Researcher: How does an antibody cover a site where greasy side chains lie among arginines, histidines and strand backbone, without burying polar groups unpaired? The target is a cupin domain-containing protein from Nocardioides.

Target sequence: MSAKEDGRVDLTRVAAELVGDLGNHASGRTARTIVHGSGLRTVVMALDTGRELADHKAPGPAVLQVLRGELELRWEGEVAVLREGELIPIPDAIHAVHAQTRCAFMLSVALPSA

Starting antibody Fv, numbered sequentially along each chain: VH: EVQLQQPGPVLVKPGASVRMSCKASGYTFTDYAMNWVKQSHGKSLEWIGIITAKIGQIKYNQKFKGKATLTVDTSSSTAYMELNSLTSEDSAVYYCTRDLSKDSPSDGMEYWGQGTSVTVSS VL: DVVLTQTPLSLPVNIGDQASISCKSTKSLDFYGFGILLDWYLQKPGQSPQLLIYLANTRASGVPDRFSGSGSGTDFTLKISRVEAEDLGVYYCFQSLISYTFGSGTKLEIK

The predicted pose of the binder on its target:
Amino acid sequence: MSAKEDGRVDLTRVAAELVGDLGNHASGRTARTIVHGSGLRTVVMALDTGRELADHKAPGPAVLQVLRGELELRWEGEVAVLREGELIPIPDAIHAVHAQTRCAFMLSVALPSA
Amino acid sequence: EVQLQQPGPVLVKPGASVRMSCKASGYTFTDYAMNWVKQSHGKSLEWIGIITAKIGQIKYNQKFKGKATLTVDTSSSTAYMELNSLTSEDSAVYYCTRDLSKDSPSDGMEYWGQGTSVTVSS
Amino acid sequence: DVVLTQTPLSLPVNIGDQASISCKSTKSLDFYGFGILLDWYLQKPGQSPQLLIYLANTRASGVPDRFSGSGSGTDFTLKISRVEAEDLGVYYCFQSLISYTFGSGTKLEIK
Repeated sequence: MSAKEDGRVDLTRVAAELVGDLGNHASGRTARTIVHGSGLRTVVMALDTGRELADHKAPGPAVLQVLRGELELRWEGEVAVLREGELIPIPDAIHAVHAQTRCAFMLSVALPSA
Repeated sequence: EVQLQQPGPVLVKPGASVRMSCKASGYTFTDYAMNWVKQSHGKSLEWIGIITAKIGQIKYNQKFKGKATLTVDTSSSTAYMELNSLTSEDSAVYYCTRDLSKDSPSDGMEYWGQGTSVTVSS
Repeated sequence: DVVLTQTPLSLPVNIGDQASISCKSTKSLDFYGFGILLDWYLQKPGQSPQLLIYLANTRASGVPDRFSGSGSGTDFTLKISRVEAEDLGVYYCFQSLISYTFGSGTKLEIK
């Protein structure tokens, strides 16, 4: 369902599925890996309102792109509010993601090649 | 019921190639990736690589690049691994294994085939 | 590559004992705050490996609650609160952050 014949992924549908499944997960989080590339990993995540991914550092250069809803990215006293369609480079610092609404976002992380 | 069917033991000569199958059933084959794992006698498990079933996107363990070739045939829901230029070091049990639910970022290997034992002769 | 070091290599126990198995990674396995990309597998004699724990502490479907995983960063532990005969076999940790690797294994066996 999530992939097309040429490997395309319908991100709007993935986001809707992950948000729709949030009630089945006590953590208030759902996720799906989209790309398993040798130097890139892409995951779509959803968070229920008020849930948080706290105090993390990306394992490599990364971007966050909001697919649905609204969230805050917080780091070192800074706050960025992001809405559907917005993308932010992840700071090279410890950061947190806080869902302002039910939201879905995509993380793309560059990883060291083997 | 998810099943991964692998062929029984094979005996091959040094220098030859072997191609083994992993026939999947009980789930939508194109929604998941397939991993391959080697287990030599008396040794730990070694991850060989992963192939996405839809488009055939592949990541190999560097140790197995040039040794193993992963393919899929979506019309038959079958994954394949070919090992070339066989030596006694290739004698092992080879498993195919499917990752966790599509709703998890973990590549945890939830379903395993029974394994194909490859013995490089003599 | 990420190296996973398991201790002990062999763990003799009596039925009913608590067992504890350590896995140490040369690199942090945290994946962007979602979870920790460390799994535990059990291979019973004569069988294929089976998934026990993923994301460091989440039990796979059908795994009894006597199994628990813990740890973060580079240090991880699998605990079995009361060992049963069906738990005997070799336990492997596994990381899927970079170039996917297994630990060396820990054999759980009866004294």

Modeller: Every structure and binding effect discussed here is computed, not measured. The starting design has no reliable predicted pose.

Researcher: What does heavy-chain Q to D at position 57, in CDR-H2, do?

Modeller: The modelled interface deteriorates. The replacement adds negative charge, but neither version docks convincingly, so contacts cannot explain the result. The start remains the baseline.

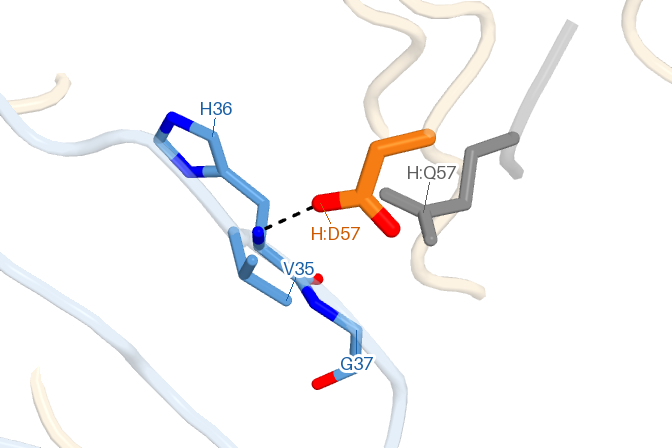
Heavy-chain Q to D at position 57 near target V35, H36 and G37, with the old side chain grey, the new orange and target residues blue. Throughout, dashed lines are the polar contacts of just the one model drawn; some don't hold up in repeat predictions, and the text doesn't count them.

Researcher: And that replacement with heavy-chain S to G at position 106 and light-chain S to N at position 99?

Modeller: The modelled interface improves greatly, and all three enter the baseline. A definite pose appears. Heavy-chain D57 rests against target V35 and H36, hydrogen-bonding to the H36 side chain and the backbone of H36 and G37. Heavy-chain G106 grazes target R41, and light-chain N99 meets target A114. The aspartate did not help alone, so the gain belongs to the combination.

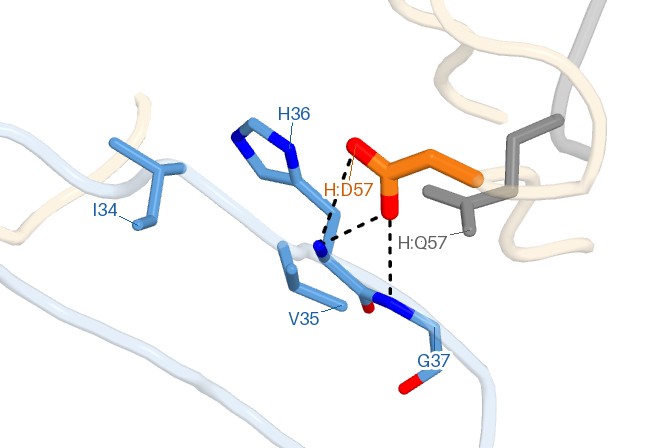
Heavy-chain Q to D at position 57, with target I34 through G37.

Researcher: What about heavy-chain A to H at position 33, in CDR-H1?

Modeller: This improves the modelled interface and is kept. Alanine scarcely reached target H36, whereas histidine packs against it and hydrogen-bonds to the target T33 backbone. A ring that offers both surface and polar atoms probably suits this spot, even though heavy-chain K54 loses contact with target G7.

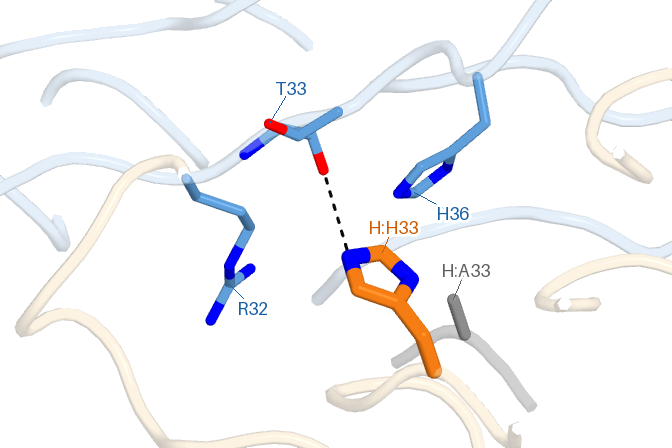
Heavy-chain A to H at position 33, with target R32, T33 and H36.

Researcher: Take heavy-chain T to F at position 52, I to P at position 55 and D to A at position 99, plus light-chain Y to F at position 32.

Modeller: The modelled interface improves, and all four carry forward. Light-chain residue 32 gives up its hydrogen bond to target H95 and shifts its packing toward target P59, A62 and V109, while holding the backbone bond to H56. That greasy setting plausibly suits a ring without a hydroxyl.

Heavy-chain F52 trades a faint touch on target H36 for packing on M1 and A3. Heavy-chain P55 loses the backbone bonds to target E5 and G7, and heavy-chain position 99 has no lasting contact either way. No replacement can be credited separately.

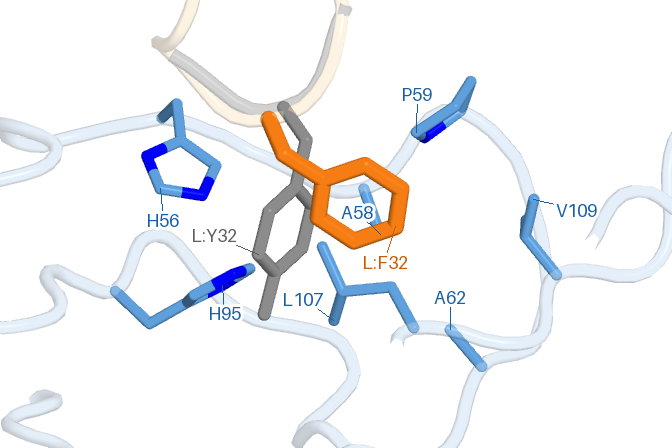
Light-chain Y to F at position 32, with target H56, P59, H95 and neighbours.

Researcher: How about heavy-chain I to A at position 58, S to A at position 101 and D to G at position 107?

Modeller: The modelled interface deteriorates sharply, so the baseline stands. No dependable pose survives. Heavy-chain I58 only brushed target H36, but heavy-chain S101 hydrogen-bonded to target R32, and heavy-chain D107 bonded to target H36 and formed a salt bridge with R41. Removing those polar partners is the likely cost.

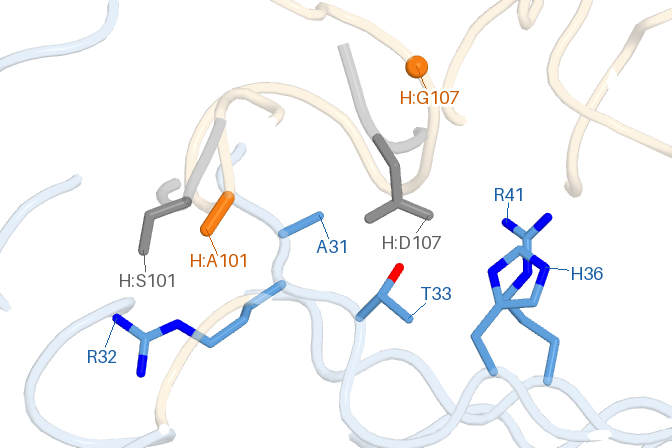
Heavy-chain S to A at position 101 and D to G at position 107, with target R32, H36 and R41.

Researcher: What follows from heavy-chain D to V at position 103, with light-chain I to N at position 36 and S to T at position 96?

Modeller: The modelled interface improves, making this the baseline. Heavy-chain V103 only skims target H25 and A31, where aspartate hydrogen-bonded to H25. Light-chain position 36 stays off the target, and light-chain T96 retains the backbone bond to target R41. Light-chain I98 and N99 gain packing on target L111 and A114, but the replaced residues' own contacts do not explain the gain.

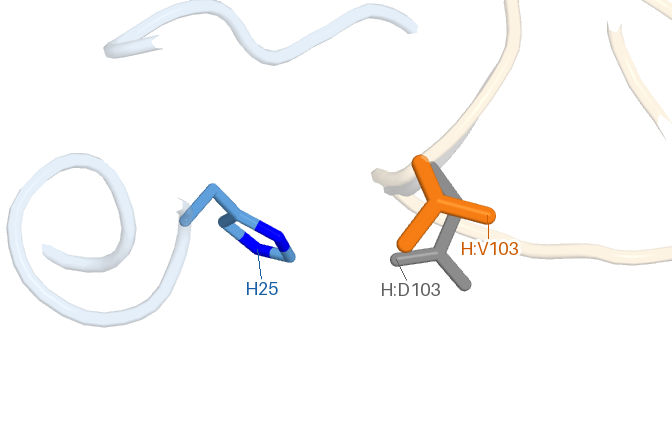
Heavy-chain D to V at position 103, with target H25.

Researcher: Consider heavy-chain S to A at position 104 and P to F at position 105, with light-chain F to R at position 31.

Modeller: A large deterioration of the modelled interface rules these out. The pose becomes uncertain. Heavy-chain S104 hardly touched the target, but heavy-chain P105 packed on target A31 and V43, with backbone bonds to T33 and R41. Light-chain F31 lay against target V43, M45, P59 and V109, where a charged arginine is probably costly to bury.

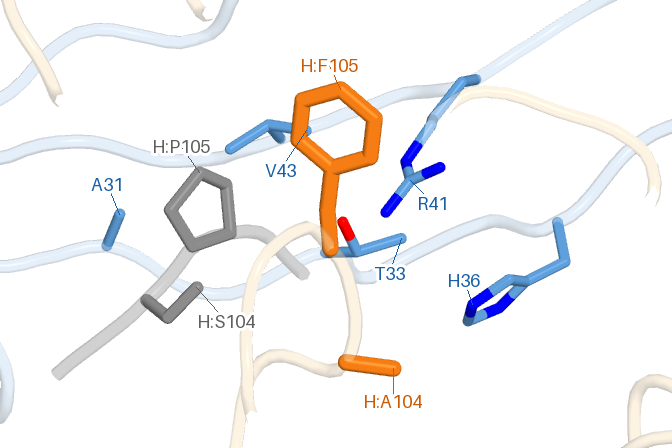
Heavy-chain P to F at position 105 and S to A at position 104, overlaid on the earlier pose beside target A31, T33 and V43.

Researcher: And heavy-chain D to Q at position 57 and P to V at position 105, with light-chain G to W at position 33?

Modeller: The modelled interface deteriorates greatly, and the baseline holds. Light-chain W33 gains broad packing, including target L53, H56 and V97, but loses glycine's backbone bond to target R29. Heavy-chain Q57 leaves target H36 for G7, and heavy-chain V105 keeps its backbone bonds but loses target A31. Extra packing need not mean a better fit.

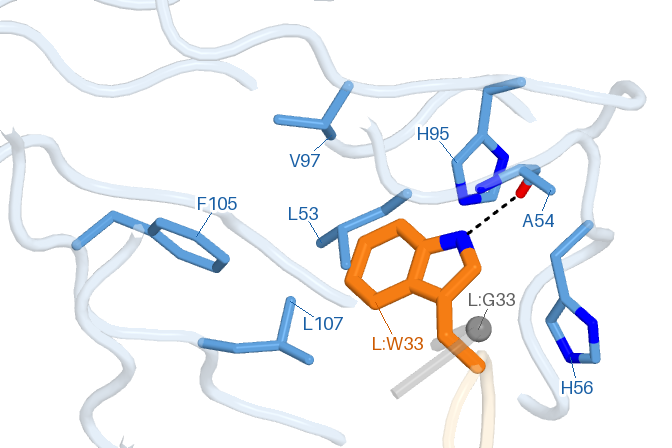
Light-chain G to W at position 33, with target L53, H56, V97 and neighbours.

Researcher: What of heavy-chain P to V at position 55, with light-chain F to S at position 34 and L to S at position 37?

Modeller: Here the modelled interface deteriorates severely, and none is kept. The antibody has no settled placement. Heavy-chain P55 and light-chain L37 made only glancing contacts, whereas light-chain F34 covered target R29, T30, A31, M45 and L53. Serine cannot fill that space, which makes it the main suspect.

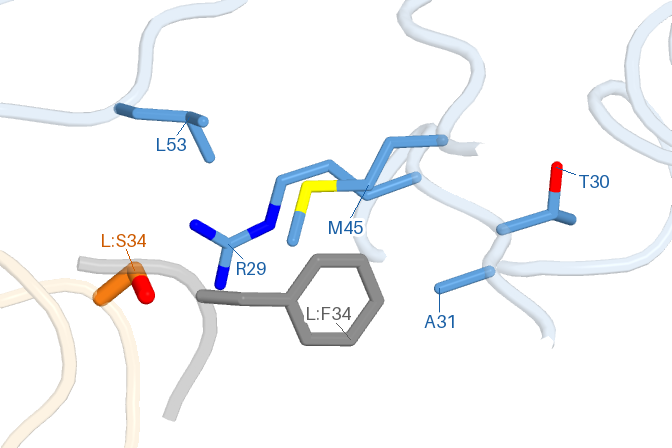
Light-chain F to S at position 34, overlaid on the earlier pose beside target R29, M45 and L53.

Researcher: Take heavy-chain G to A at position 106, with light-chain T to G at position 96 and Y to F at position 100.

Modeller: The modelled interface deteriorates, leaving the baseline unchanged. The first two preserve their contacts with target R41. Light-chain F100 packs on target H36 and R41 but lacks the hydroxyl for tyrosine's hydrogen bond to R41. Heavy-chain K102 also loses its salt bridge to target E17. Either loss could matter.

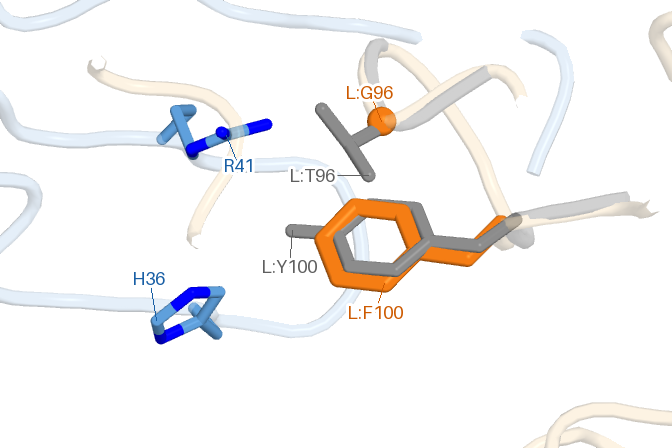
Light-chain Y to F at position 100 and T to G at position 96, with target H36 and R41.

Researcher: What if light-chain Y to F at position 100 accompanies light-chain I to N at position 98 and heavy-chain G to Q at position 106?

Modeller: The modelled interface deteriorates steeply, so these are dropped. The light-chain hydrogen bond from position 100 to target R41 is again missing, and heavy-chain Q106 finds no stable partner. Light-chain N98 swaps packing on target L111 and P112 for a bond to the P112 backbone, possibly a poor exchange on a nonpolar patch.

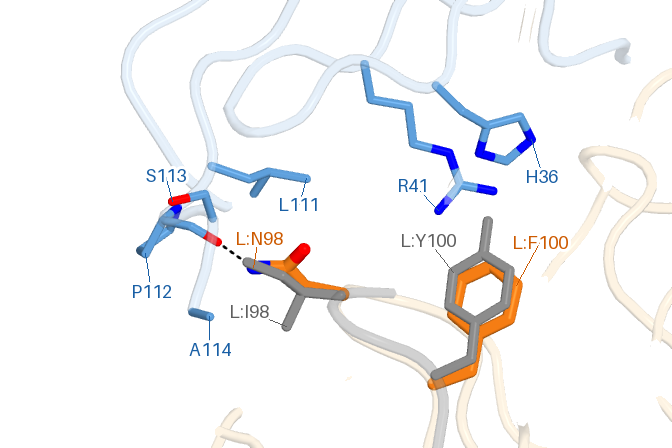
Light-chain I to N at position 98 and Y to F at position 100, with target R41, L111 and P112.

Researcher: How do heavy-chain P to L at position 55 and D to L at position 57 fare with light-chain I to M at position 98?

Modeller: They make the modelled interface deteriorate, and the baseline stays. Heavy-chain L55 gains packing on target G7, but heavy-chain L57 cannot supply aspartate's hydrogen bonds to target H36 and merely brushes I34. Light-chain M98 holds target L111 but loses P112. Weaker engagement of target H36 may contribute.

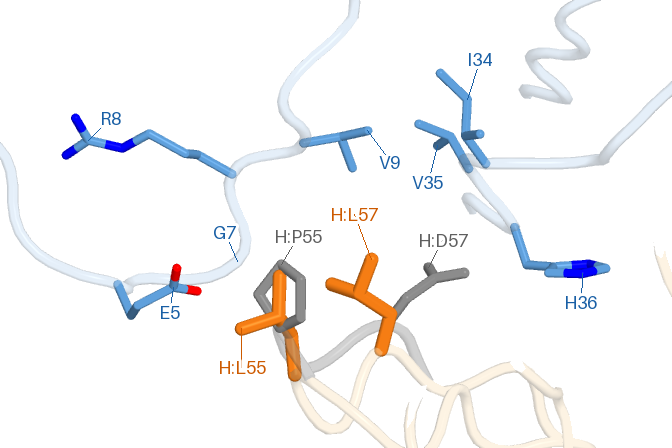
Heavy-chain P to L at position 55 and D to L at position 57, with target G7, I34 and H36.

Researcher: And heavy-chain D to E at positions 57 and 107, with light-chain F to W at position 34 and L to V at position 97?

Modeller: The modelled interface deteriorates greatly, and all are discarded. Both glutamates lose the hydrogen bonds to target H36, and heavy-chain E107 loses the salt bridge to target R41. The charge is unchanged, so reach probably matters. Light-chain W34 reproduces phenylalanine's contacts, while light-chain V97 no longer touches target P59.

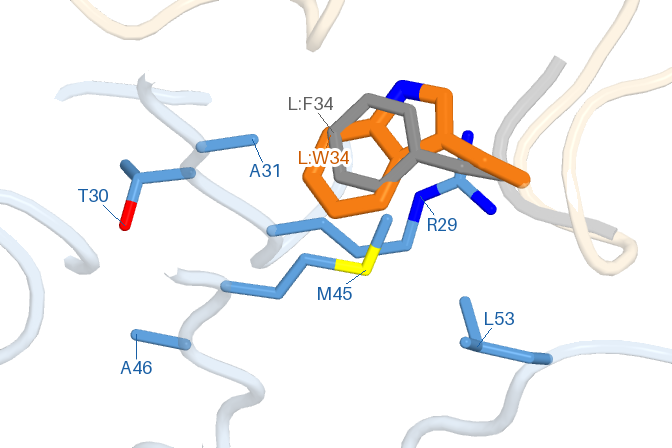
Light-chain F to W at position 34, with target R29, M45, L53 and neighbours.

Researcher: Consider light-chain F to W at position 32, L to R at position 97 and Y to L at position 100.

Modeller: The deterioration of the modelled interface is large, so the baseline remains. Light-chain W32 still packs widely but loses its backbone bond to target H56. Light-chain R97 and L100 both forfeit hydrogen bonds to target R41, and placing one arginine near another may add repulsion.

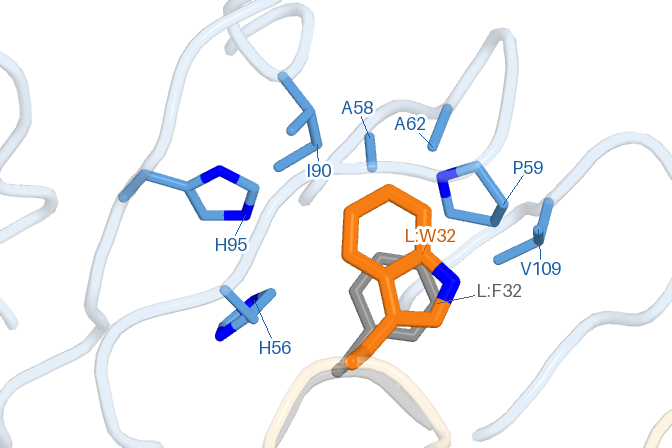
Light-chain F to W at position 32, with target H56, P59, H95 and neighbours.

Researcher: What about heavy-chain D to Q at position 57, with light-chain N to S at position 99 and Y to P at position 100?

Modeller: The modelled interface deteriorates, and none carries forward. Heavy-chain Q57 bonds to the backbone of target G7 and I34 instead of H36. Light-chain S99 adds a bond to the target A114 backbone, but light-chain P100 loses target R41. The new bonds apparently fail to compensate.

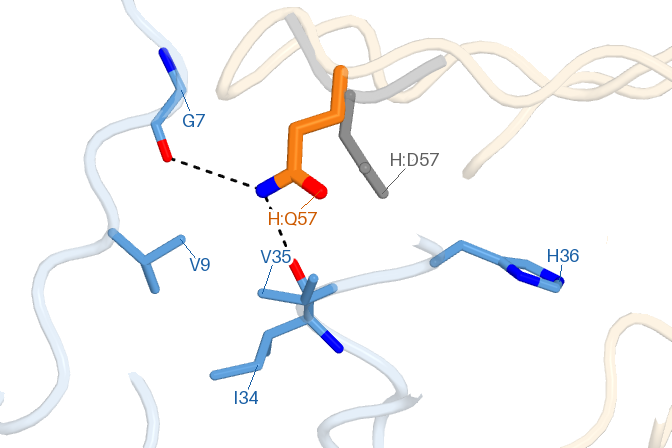
Heavy-chain D to Q at position 57, with target G7, I34, V35 and H36.

Researcher: And heavy-chain P to Q at position 105, with light-chain F to Y at position 31, G to R at position 33 and I to V at position 98?

Modeller: The modelled interface deteriorates drastically, and the baseline is retained. No trustworthy pose remains. Heavy-chain P105 and light-chain F31 both packed on target V43, where added polarity may be unwelcome. Light-chain G33 bonded to target R29 through its backbone, and light-chain I98 covered target L111 and P112. The blame cannot be divided.

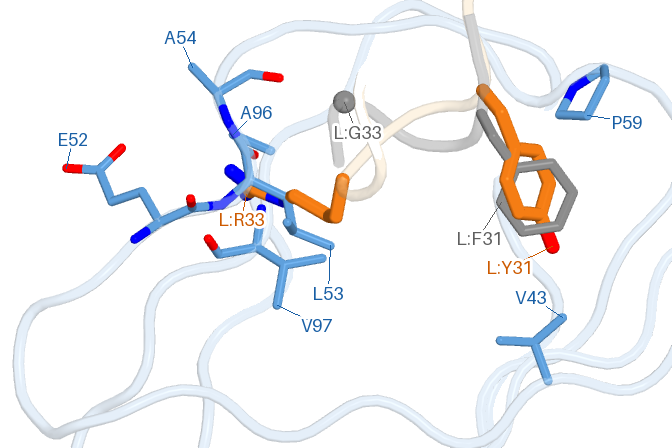
Light-chain G to R at position 33 and F to Y at position 31, overlaid on the earlier pose beside target V43, L53 and P59.

Researcher: Which design is best overall?

Modeller: The baseline from the sixth trial, whose modelled interface is confident and greatly improved over the start.

Its sequence is: VH: EVQLQQPGPVLVKPGASVRMSCKASGYTFTDYHMNWVKQSHGKSLEWIGIIFAKPGDIKYNQKFKGKATLTVDTSSSTAYMELNSLTSEDSAVYYCTRALSKVSPGDGMEYWGQGTSVTVSS VL: DVVLTQTPLSLPVNIGDQASISCKSTKSLDFFGFGNLLDWYLQKPGQSPQLLIYLANTRASGVPDRFSGSGSGTDFTLKISRVEAEDLGVYYCFQTLINYTFGSGTKLEIK

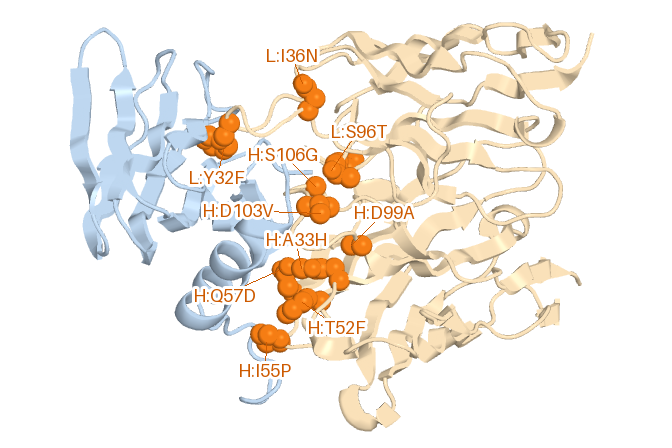
The final complex, with the target pale blue, the binder pale orange and side chains differing from the start as orange spheres.

Researcher: What does this target want from a binder?

Modeller: The predictions favour phenylalanines at light-chain positions 31, 32 and 34, covering the greasy surface around target V43, M45, L53, P59 and V109, with glycine at light-chain position 33. Heavy-chain P105 and light-chain L97 and I98 extend that nonpolar packing.

They also favour precise polar partners: heavy-chain H33, D57 and D107 around target H36, heavy-chain D107 and light-chain Y100 at target R41, heavy-chain S101 at target R32, and heavy-chain K102 at target E17 and D21.

They disfavour lengthening those aspartates, removing the hydroxyl at light-chain position 100, and putting charge or extra bulk into the light-chain aromatic loop. Most replacements come in groups, so these preferences remain inferences.